Antibody Fv replacements against a VRR-NUC domain-containing protein

Target sequence: MTKSESDIQSLILIYVTSLPESFAFRMNTGVSNNDGRFTRYGIPGQPDIFMIYRGRFIGVEVKTKTGRQSEKQKQWQRNCERAGGIYILARSVDDVRDRLMSEGLL

Starting Fv, with heavy and light chains each numbered sequentially: VH: EVQLVQSGAEVKKPGASVKVSCEASGYTFTDYLMNWVRQATGQGPEWMGWMDPDRGISGYAQKFQGRVTLTGDTSISTAYMELSSLRSEDTAVYYCARLRYRDEDGQVFHFELWGRGTLVTVSS VL: DIVMTQSPSILSASVGDRVTITCRASQTVNDELAWYQQKPAEAPKLLIYKASTLHSGVPSRFSGSGSGTEFTLTISSLQPDDFGIYYCQQYDQQPWNFGQGTKVEIK

The predicted pose of the binder on its target:
């Protein structure tokens, strides 16, 4: 059975939140209404999962095998990496694990 | 029929190891994570960890890190939980439970399918 | 670790009563909470997930509510088949802890 993008996201979230002393969570965009004031949250192109692990900020963008980044996602990635963050375009848990190992975080 | 069939009861001495099996049938074994939960008499369930049979990776509750190993054999659709350096407080019923992380309504992480449990008794 | 605390520990009620069980988390778990029923010598059975979503096949007399740190399970009209122990479980953060349980006894 082919895993959807949401399935892959769930598996990655389970994996990264199981790492000792990691802080990871899903990031959603949207609008909230607090006492008649509308607040937009999130940034266009932001990755699906944010993680802080061993002092490093890590954004994880999840795609199926055929999925591609949008231009806004590419711009977000560039800004993230220029600021010293790690950006992972992940199609599986393996992609996240391999990148963490290559960064010396595992 | 979708079911999880666990191995039989075990009696062990302190310091030994135990390996409990959980055979899945009626669904594609590699499509779901297998979890292990134990329950001592008169106490609530205690989550031990998950195992991804598709990728061959596992995650553990820190309490069990270093003593538990969760594995799977995809050729026979069977998950295993091995607990080493057994102590009397490890006496419990050990359950395998399939994690549902796929939902038409979004992401959920809950246990809808459980084995019947395997009693492991650790006594000197 | 997130600590899940249930109250009461034991609840005695008559058939037909409305029963409410509470579960409190030591920090927010948003809506990532499930309820289970366990009968003697059986594995837990899922009743409710995502705080308020009824699992397929569960009688409609069961309902769940709450978010954040405070959750309730309600049985609108207690039936003889409903005796047993009820557990909440958070799945917001690993380890995915269970509460200590609430035993429901039929008078």
């Amino acid at each position: 059975m082919t895993k959807s993008e949401s399935d892959i996201q769930s598996l990655i979230l389970i994996y990264v939140t199981s790492l000792p002393e990691s802080f990871a969570f899903r990031m959603n965009t949207g609008v909230s209404n607090n006492d008649g004031r509308f607040t937009r949250y999130g940034i266009p192109g932001q990755p699906d999962i944010f993680m802080i692990y061993r002092g490093r900020f890590i954004g994880v963008e999840v795609k199926t095998k055929t999925g591609r980044q949008s231009e806004k996602q590419k711009q977000w990635q560039r800004n993230c990496e220029r600021a010293g963050g790690i950006y992972i375009l992940a199609r599986s848990v393996d992609d996240v694990r391999d990148r963490l190992m290559s960064e010396g975080l595992l | 029929e979708v079911q999880l069939v666990q191995s039989g009861a075990e009696v062990k001495k302190p310091g030994a190891s135990v390996k409990v099996s959980c055979e899945a049938s009626g669904y594609t074994f590699t499509d779901y994570l297998m979890n292990w939960v134990r329950q001592a008499t008169g106490q609530g369930p205690e989550w031990m960890g998950w195992m991804d049979p598709d990728r061959g990776i596992s995650g553990y509750a820190q309490k069990f890190q270093g003593r538990v190993t969760l594995t799977g054999d995809t050729s026979i659709s069977t998950a295993y939980m091995e607990l080493s350096s057994l102590r009397s407080e490890d006496t419990a019923v050990y359950y395998c439970a399939r994690l549902r992380y796929r939902d038409e309504d979004g992401q959920v992480f809950h246990f809808e399918l459980w084995g019947r449990g395997t009693l492991v008794t650790v006594s000197s | 670790d997130i600590v899940m605390t249930q109250s009461p520990s034991i609840l005695s009620a008559s058939v037909g009563d409305r029963v409410t069980i509470t579960c409190r988390a030591s920090q927010t778990v948003n809506d990532e909470l499930a309820w289970y029923q366990q009968k003697p010598a059986e594995a837990p059975k899922l009743l409710i997930y995502k705080a308020s979503t009824l699992h397929s096949g569960v009688p409609s007399r069961f309902s769940g509510s709450g978010s954040g740190t405070e959750f309730t399970l309600t049985i609108s009209s207690l039936q003889p088949d409903d005796f047993g122990i009820y557990y909440c479980q958070q799945y917001d953060q690993q380890p995915w802890n269970f509460g200590q349980g609430t035993k429901v006894e039929i008078k």

Nothing was measured in the lab, and every structure and outcome here is a computed prediction.

1. The first template was the starting Fv, and its first mutant was heavy L33I+I57R. L33, in CDR-H1, had packed against target L11 and I14, and I57, in CDR-H2, against target V93. The predicted outcome for engagement of the target was a large loss. No reliable pose emerged. An arginine near target R97 might have been repelled, but the reshaped side chain at 33 could also have been responsible.

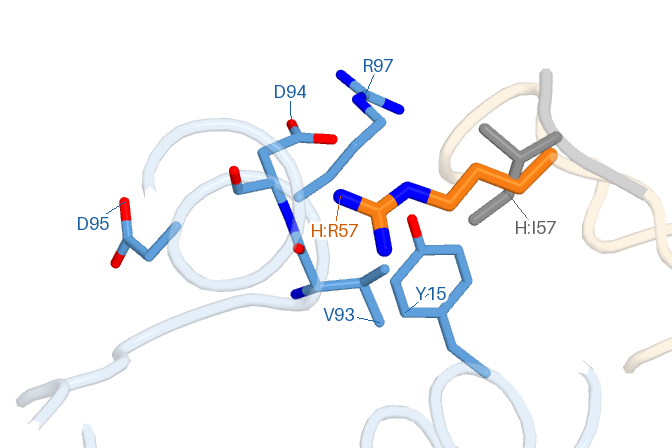
Heavy I57R overlaid on the template's pose near target Y15, V93, D94 and R97, with the old side chain gray, the new one orange and target residues blue. Each close-up shows one of several predicted models, with close polar atoms joined by dashes; the text counts only contacts that most of the models share.

2. Heavy R102Y+Q107I altered CDR-H3. R102 had formed a salt bridge with target D7 and touched M1, close to the like-charged K3, while Q107 had hydrogen-bonded to target S10 and R26. The pair was predicted to compromise affinity severely. The mutant could not be placed with confidence, so any cost of losing those polar contacts could not be assigned to either position.

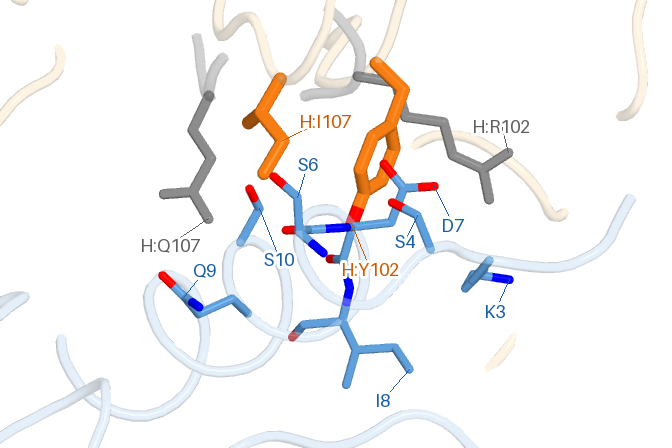
Heavy R102Y+Q107I overlaid on the template's pose near target K3, S6, D7 and S10.

3. Heavy L99A+R102A came with light Q94K. In CDR-H3, L99 had grazed target I14 and R102 had paired with target D7. Light Q94, in CDR-L3, had hydrogen-bonded to target T17 and the I14 backbone, and packed against S18. The computed binding call was a large loss, with no dependable pose. The alanines removed contact surface, and lysine, unlike glutamine, cannot accept a side-chain hydrogen bond. Either might have mattered.

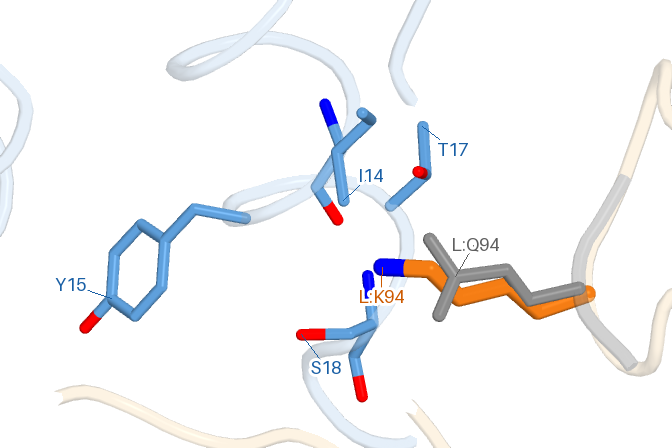
Light Q94K overlaid on the template's pose near target I14, T17 and S18.

4. Heavy Y101F and light W96E changed two aromatics. Y101 had lain against target D7, S10 and L11, and W96, in CDR-L3, against target I14. The modelled outcome was a steep drop in engagement, and the pose was uncertain. Putting a carboxylate against nonpolar I14 seemed a likelier cause than removing a hydroxyl, though neither was tested alone.

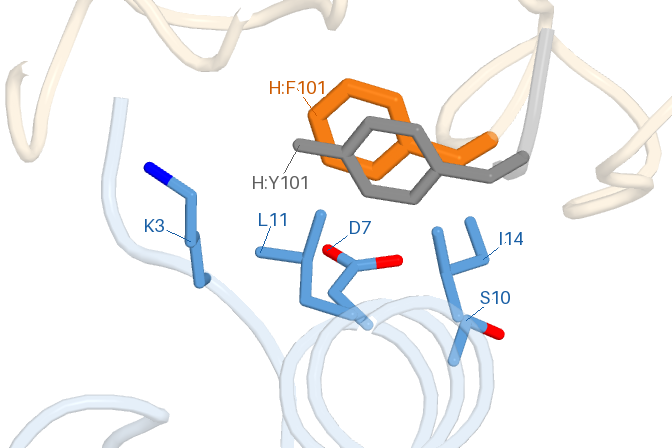
Heavy Y101F overlaid on the template's pose near target D7, S10 and L11.

5. In heavy T30E+F109M, the CDR-H1 threonine had only brushed target K3, whereas the CDR-H3 phenylalanine had packed against target S10, L13 and I14. The replacements were predicted to weaken affinity greatly. No trustworthy complex resulted. Flexible methionine may have covered this helix face less well than a flat ring, although the added charge at 30 could also have contributed.

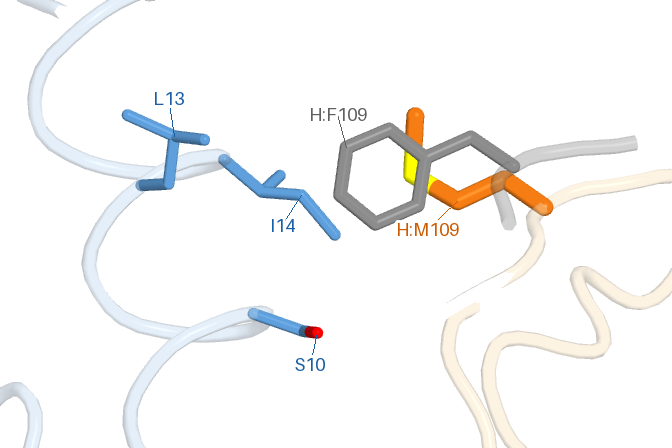
Heavy F109M with target S10, L13 and I14.

6. Heavy D31S was combined with light Q94I. D31, in CDR-H1, had made slight contact with target M1, and Q94 had hydrogen-bonded to target T17 and the I14 backbone. The predicted binding call was a large loss, without a convincing pose. Isoleucine cannot make those bonds. Together with the lysine mutant, this suggested that the amide was useful, though both mutants carried other replacements.

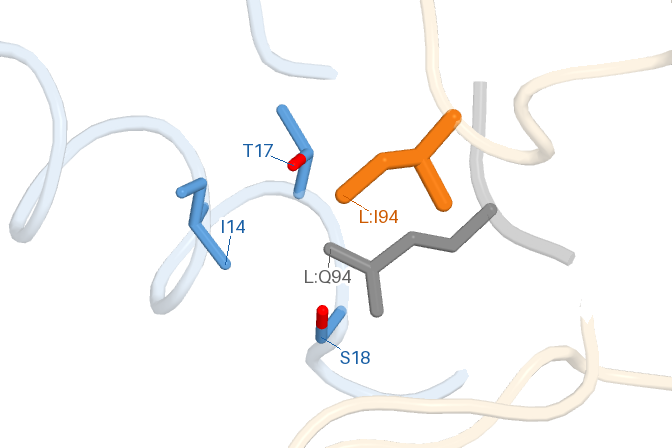
Light Q94I with target I14, T17 and S18.

7. Heavy L33F+D54W+Y101K spanned all three heavy CDRs. L33 had contacted target L11 and I14, D54 had formed a salt bridge with target K3, and Y101 had covered target D7, S10 and L11. The computed outcome was much poorer engagement. With no secure pose, crowding at 33, the missing salt bridge and a charge beside target L11 all remained possible causes.

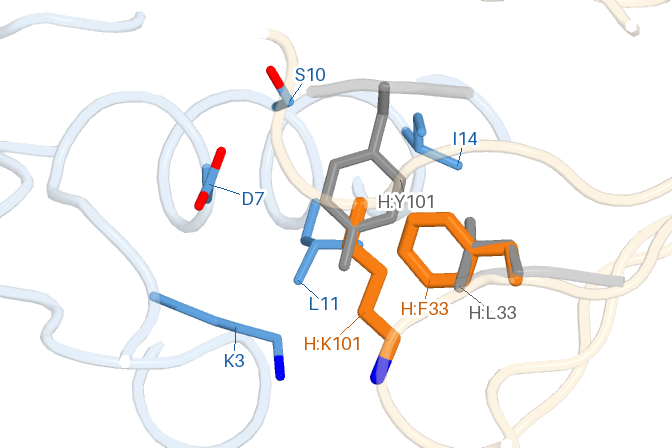
Heavy L33F+Y101K overlaid on the template's pose near target D7, S10, L11 and I14.

8. Heavy D54T+G59Y+L99F replaced the partner of target K3 and two residues with marginal contacts, G59 of CDR-H2 at target S18 and L99 at target I14. The combination was predicted to compromise affinity badly, and its placement was unreliable. Threonine could not keep the salt bridge, and the new rings may have lacked room against the helix.

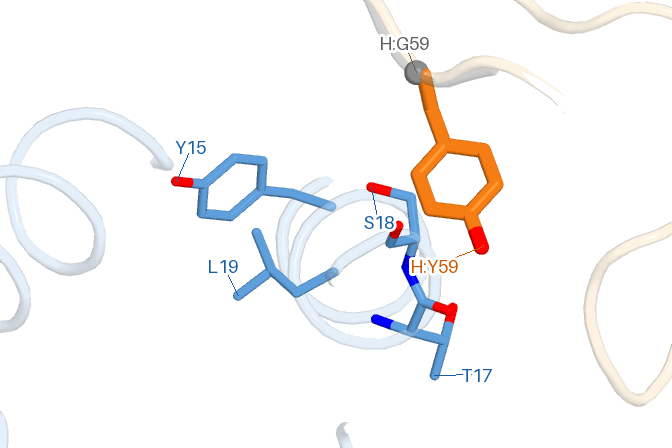
Heavy G59Y overlaid on the template's pose near target Y15, T17 and S18.

9. Heavy L33V+Q107P replaced the leucine on target L11 and I14 and the glutamine that had hydrogen-bonded to target S10 and R26. The computed binding call was a gain, and this mutant became the template. V33 only skimmed L11 and I14. P107 gave up the hydrogen bonds but packed against target S10, L13 and R26, and heavy R102 now reached target S6. Proline may have stiffened CDR-H3 in a useful shape, or the smaller valine may have eased the fit.

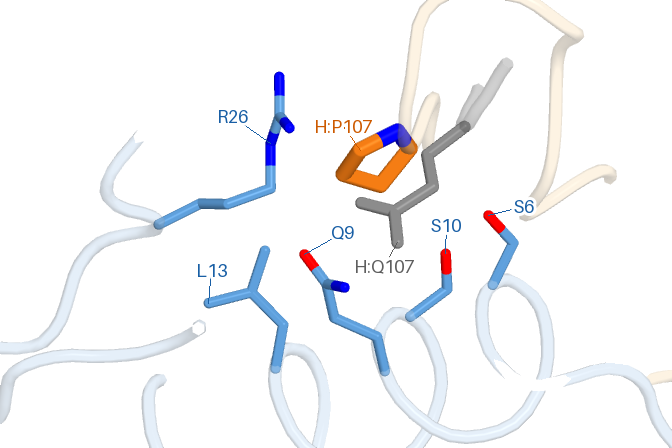
Heavy Q107P with target S10, L13 and R26.

10. Heavy D54Y+R55K changed adjacent CDR-H2 residues that had formed salt bridges with target K3 and D94, respectively. The predicted outcome for engagement was a large loss, and no clear pose was found. Tyrosine removed the charge at 54, while lysine kept the charge at 55 with less reach and fewer hydrogen-bond donors. Either ion pair might have suffered.

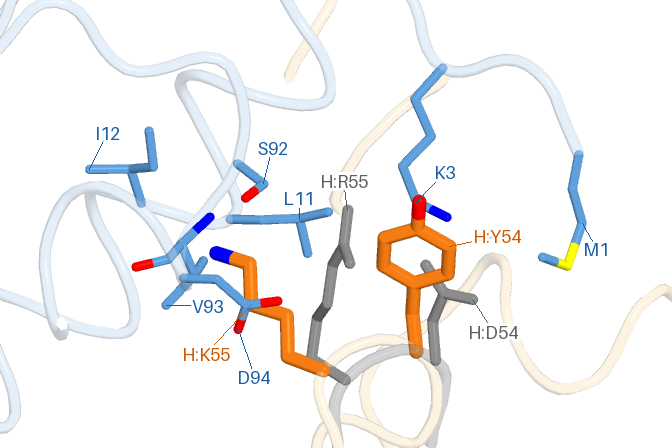
Heavy D54Y+R55K overlaid on the template's pose near target K3, V93 and D94.

11. In heavy D52T+F109D, D52 of CDR-H2 had just reached target L11, and F109 had rested on target L13 and I14. The pair was predicted to reduce affinity sharply. The complex was poorly defined. Aspartate would be costly to bury against those aliphatic side chains and, like methionine, lacked the ring, although D52T could not be cleared.

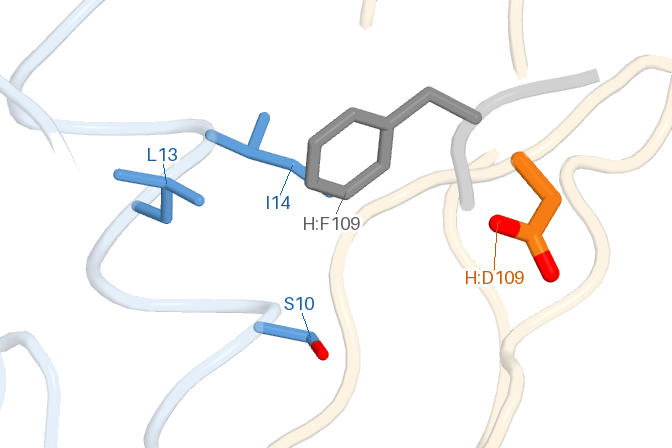
Heavy F109D overlaid on the template's pose near target S10, L13 and I14.

12. Heavy R55E+R102Y replaced two arginines. R55 had paired with target D94, while R102 had paired with target D7 and packed against S6. The modelled binding call was a large loss, with no reliable pose. Both salt bridges were forfeited, and glutamate at 55 would probably have been repelled by target D94.

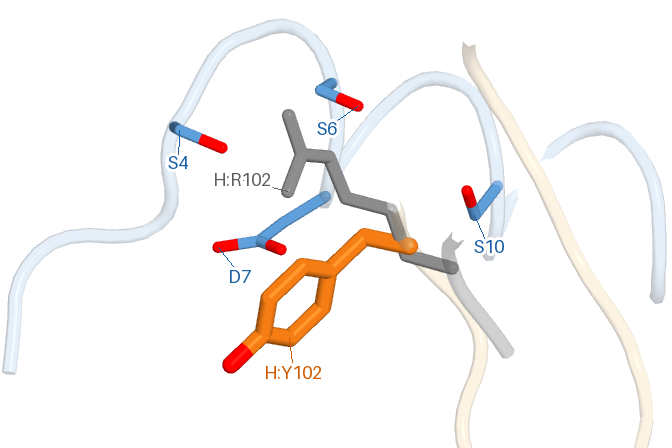
Heavy R102Y with target S6, D7 and S10.

13. Heavy I57Y+R102Y+D103W came next. I57 had touched target V93, R102 had contacted target S6 and D7, and D103, in CDR-H3, had no steady partner. The predicted outcome was improved engagement, and this mutant became the template. Y57 packed against target Y15, V93, D94 and R97, hydrogen-bonding to the last two. W103 lay across target S6, Q9, S10, L13 and R26, with a backbone hydrogen bond to S6. Y102 made a backbone hydrogen bond to target S10, while heavy Y101 lost its own. Heavy F109 regained target S10, and light Q93 bonded to the target A24 backbone. The broader coverage may have helped, but no replacement was isolated. The D7 salt bridge was evidently dispensable here, which shifted suspicion to the partners of R102Y in mutants 2 and 12.

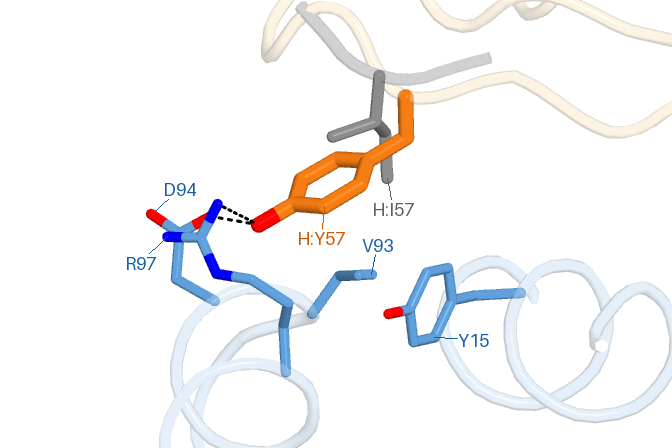
Heavy I57Y with target Y15, V93, D94 and R97.

14. Heavy G59D+Y102F+P107G replaced the glycine beside target S18, the tyrosine with a backbone bond to target S10, and the proline on target L13 and R26. The set was predicted to compromise affinity severely, leaving the pose in doubt. Phenylalanine could have kept a backbone bond, so a loosened CDR-H3 or a crowded position 59 seemed likelier explanations.

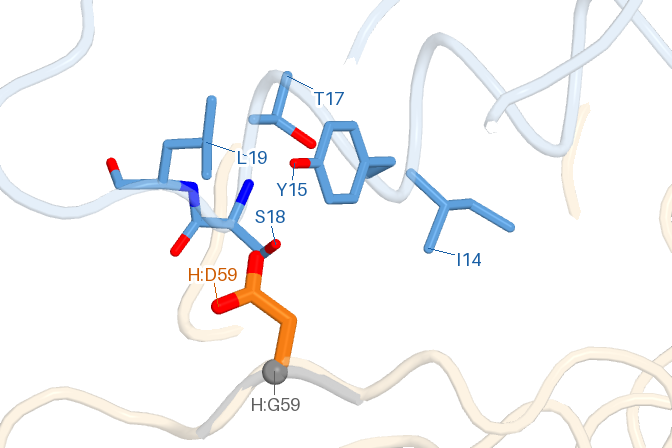
Heavy G59D overlaid on the template's pose near target Y15, T17 and S18.

15. Heavy D31E and light E32D exchanged acidic side chains in the first CDR of each chain. D31 had grazed target M1, and E32 had grazed target R26. The computed binding call was essentially no change, and the template was kept. E31 had no steady contact, and D32 still brushed R26. Side-chain length probably mattered little at these edges.

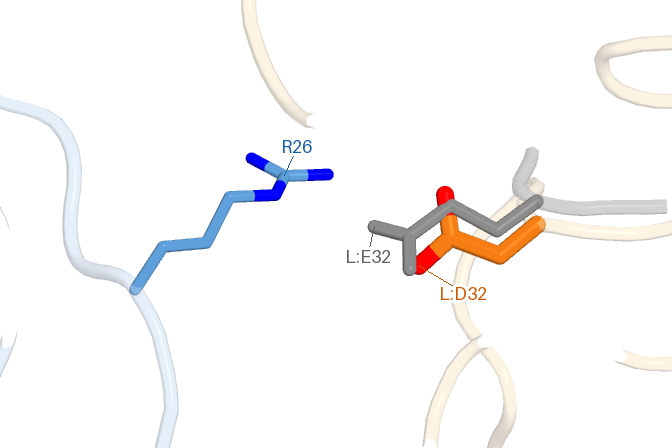
Light E32D with target R26.

16. Heavy Y57I+Y102T+W103S removed three aromatics. Y57 had contacted target Y15, V93, D94 and R97, Y102 had bonded to target S10, and W103 had stretched from target S6 to R26. The predicted outcome for engagement was about level with the template, which stayed. I57 kept only V93 and S103 had no steady contact, while the heavy F109 contact with S10 and the light Q93 bond to A24 disappeared. However, T102 packed against target S6 and hydrogen-bonded to D7 and S10, and heavy T30 and Y101 gained backbone bonds to target K3 and S10, respectively. These polar contacts may have compensated, so the rings did not appear essential.

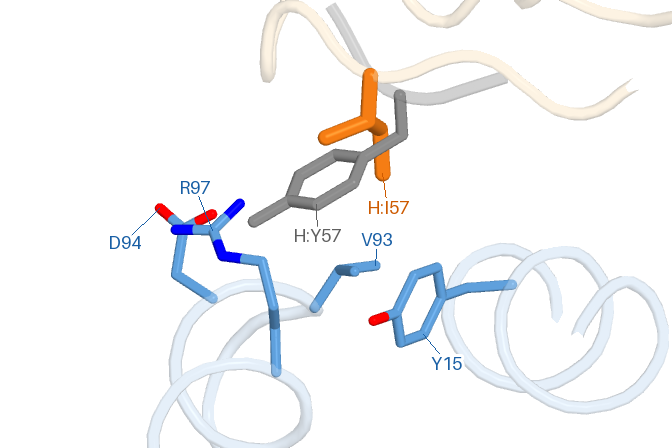
Heavy Y57I with target Y15, V93, D94 and R97.

17. Light D31N+D92N neutralized aspartates in CDR-L1 and CDR-L3, neither of which had steadily touched the target. The pair was predicted to leave affinity about the same, and the template was retained. The asparagines made no lasting contact either, suggesting that these charges contributed little.

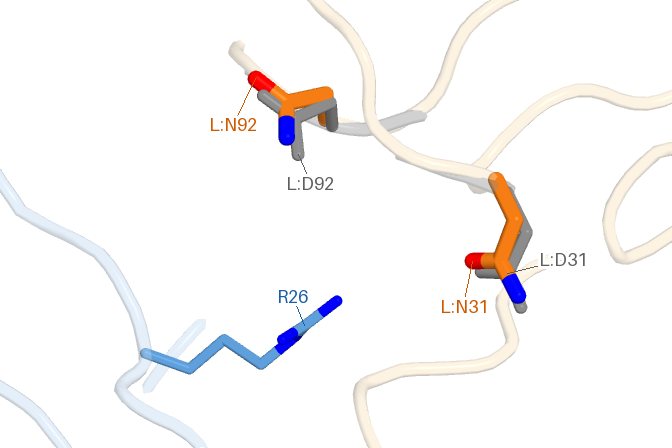
Light D31N+D92N with target R26.

18. Heavy L99N+Y101K put polar side chains into CDR-H3, where L99 had skimmed target I14 and Y101 had packed against target D7, S10 and L11. The modelled binding call was a large loss, with no credible pose. As in mutant 7, any attraction between lysine and target D7 may have been outweighed by lost packing, though L99N could have shared the blame.

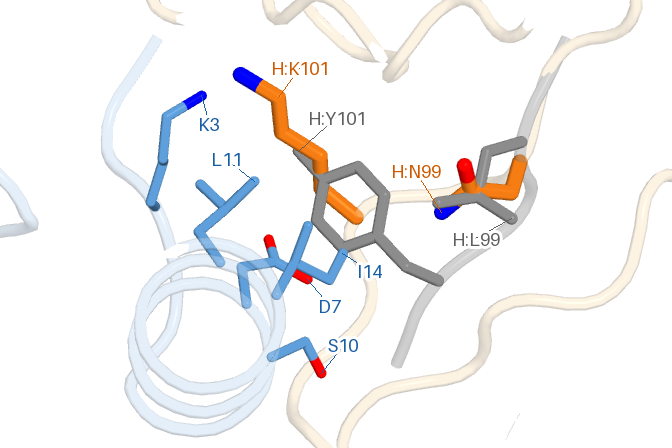
Heavy L99N+Y101K overlaid on the template's pose near target D7, S10, L11 and I14.

The best design was mutant 13, carrying heavy L33V+I57Y+R102Y+D103W+Q107P and an unchanged light chain. Its predicted binding was far better than that of the start, although confidence in the modelled interface was only moderate.

Final Fv: VH: EVQLVQSGAEVKKPGASVKVSCEASGYTFTDYVMNWVRQATGQGPEWMGWMDPDRGYSGYAQKFQGRVTLTGDTSISTAYMELSSLRSEDTAVYYCARLRYYWEDGPVFHFELWGRGTLVTVSS VL: DIVMTQSPSILSASVGDRVTITCRASQTVNDELAWYQQKPAEAPKLLIYKASTLHSGVPSRFSGSGSGTEFTLTISSLQPDDFGIYYCQQYDQQPWNFGQGTKVEIK

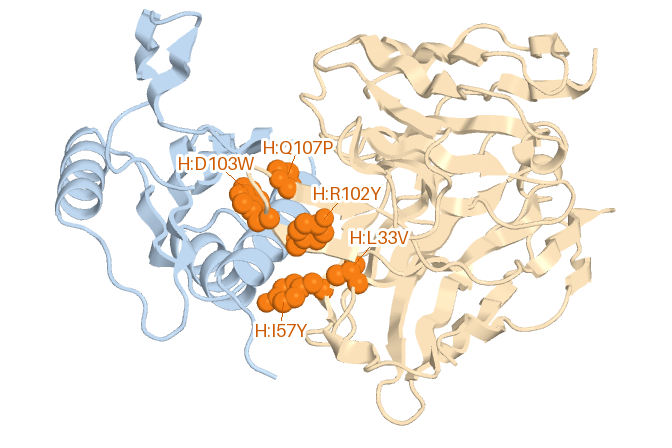
The final complex, with the target pale blue, the binder pale orange and side chains that differ from the start as orange spheres.

The predictions favored aromatic cover over the target helix from S6 to S18. Heavy Y101 lay on D7, S10 and L11, heavy F109 on S10, L13 and I14, heavy W50 on I14, Y15 and S18, and light W96 on I14. Around this patch, they favored an acid at heavy 54 for target K3, arginine at heavy 55 for target D94, and an amide at light 94 for target T17 and the I14 backbone. These preferences were inferred from contacts and combined replacements, and W50 was never varied.

Valine at heavy 33 and proline at heavy 107 were favored as a pair. Heavy 57, 102 and 103 accepted either Y57, Y102 and W103 or the smaller I57, T102 and S103, and conservative replacements at heavy 31 and light 31, 32 and 92 made little difference. The predictions argued against charges facing target L11, L13 and I14, disruption of the CDR-H2 salt bridges, larger residues at heavy 59, and glycine at heavy 107, though each was seen only alongside other replacements.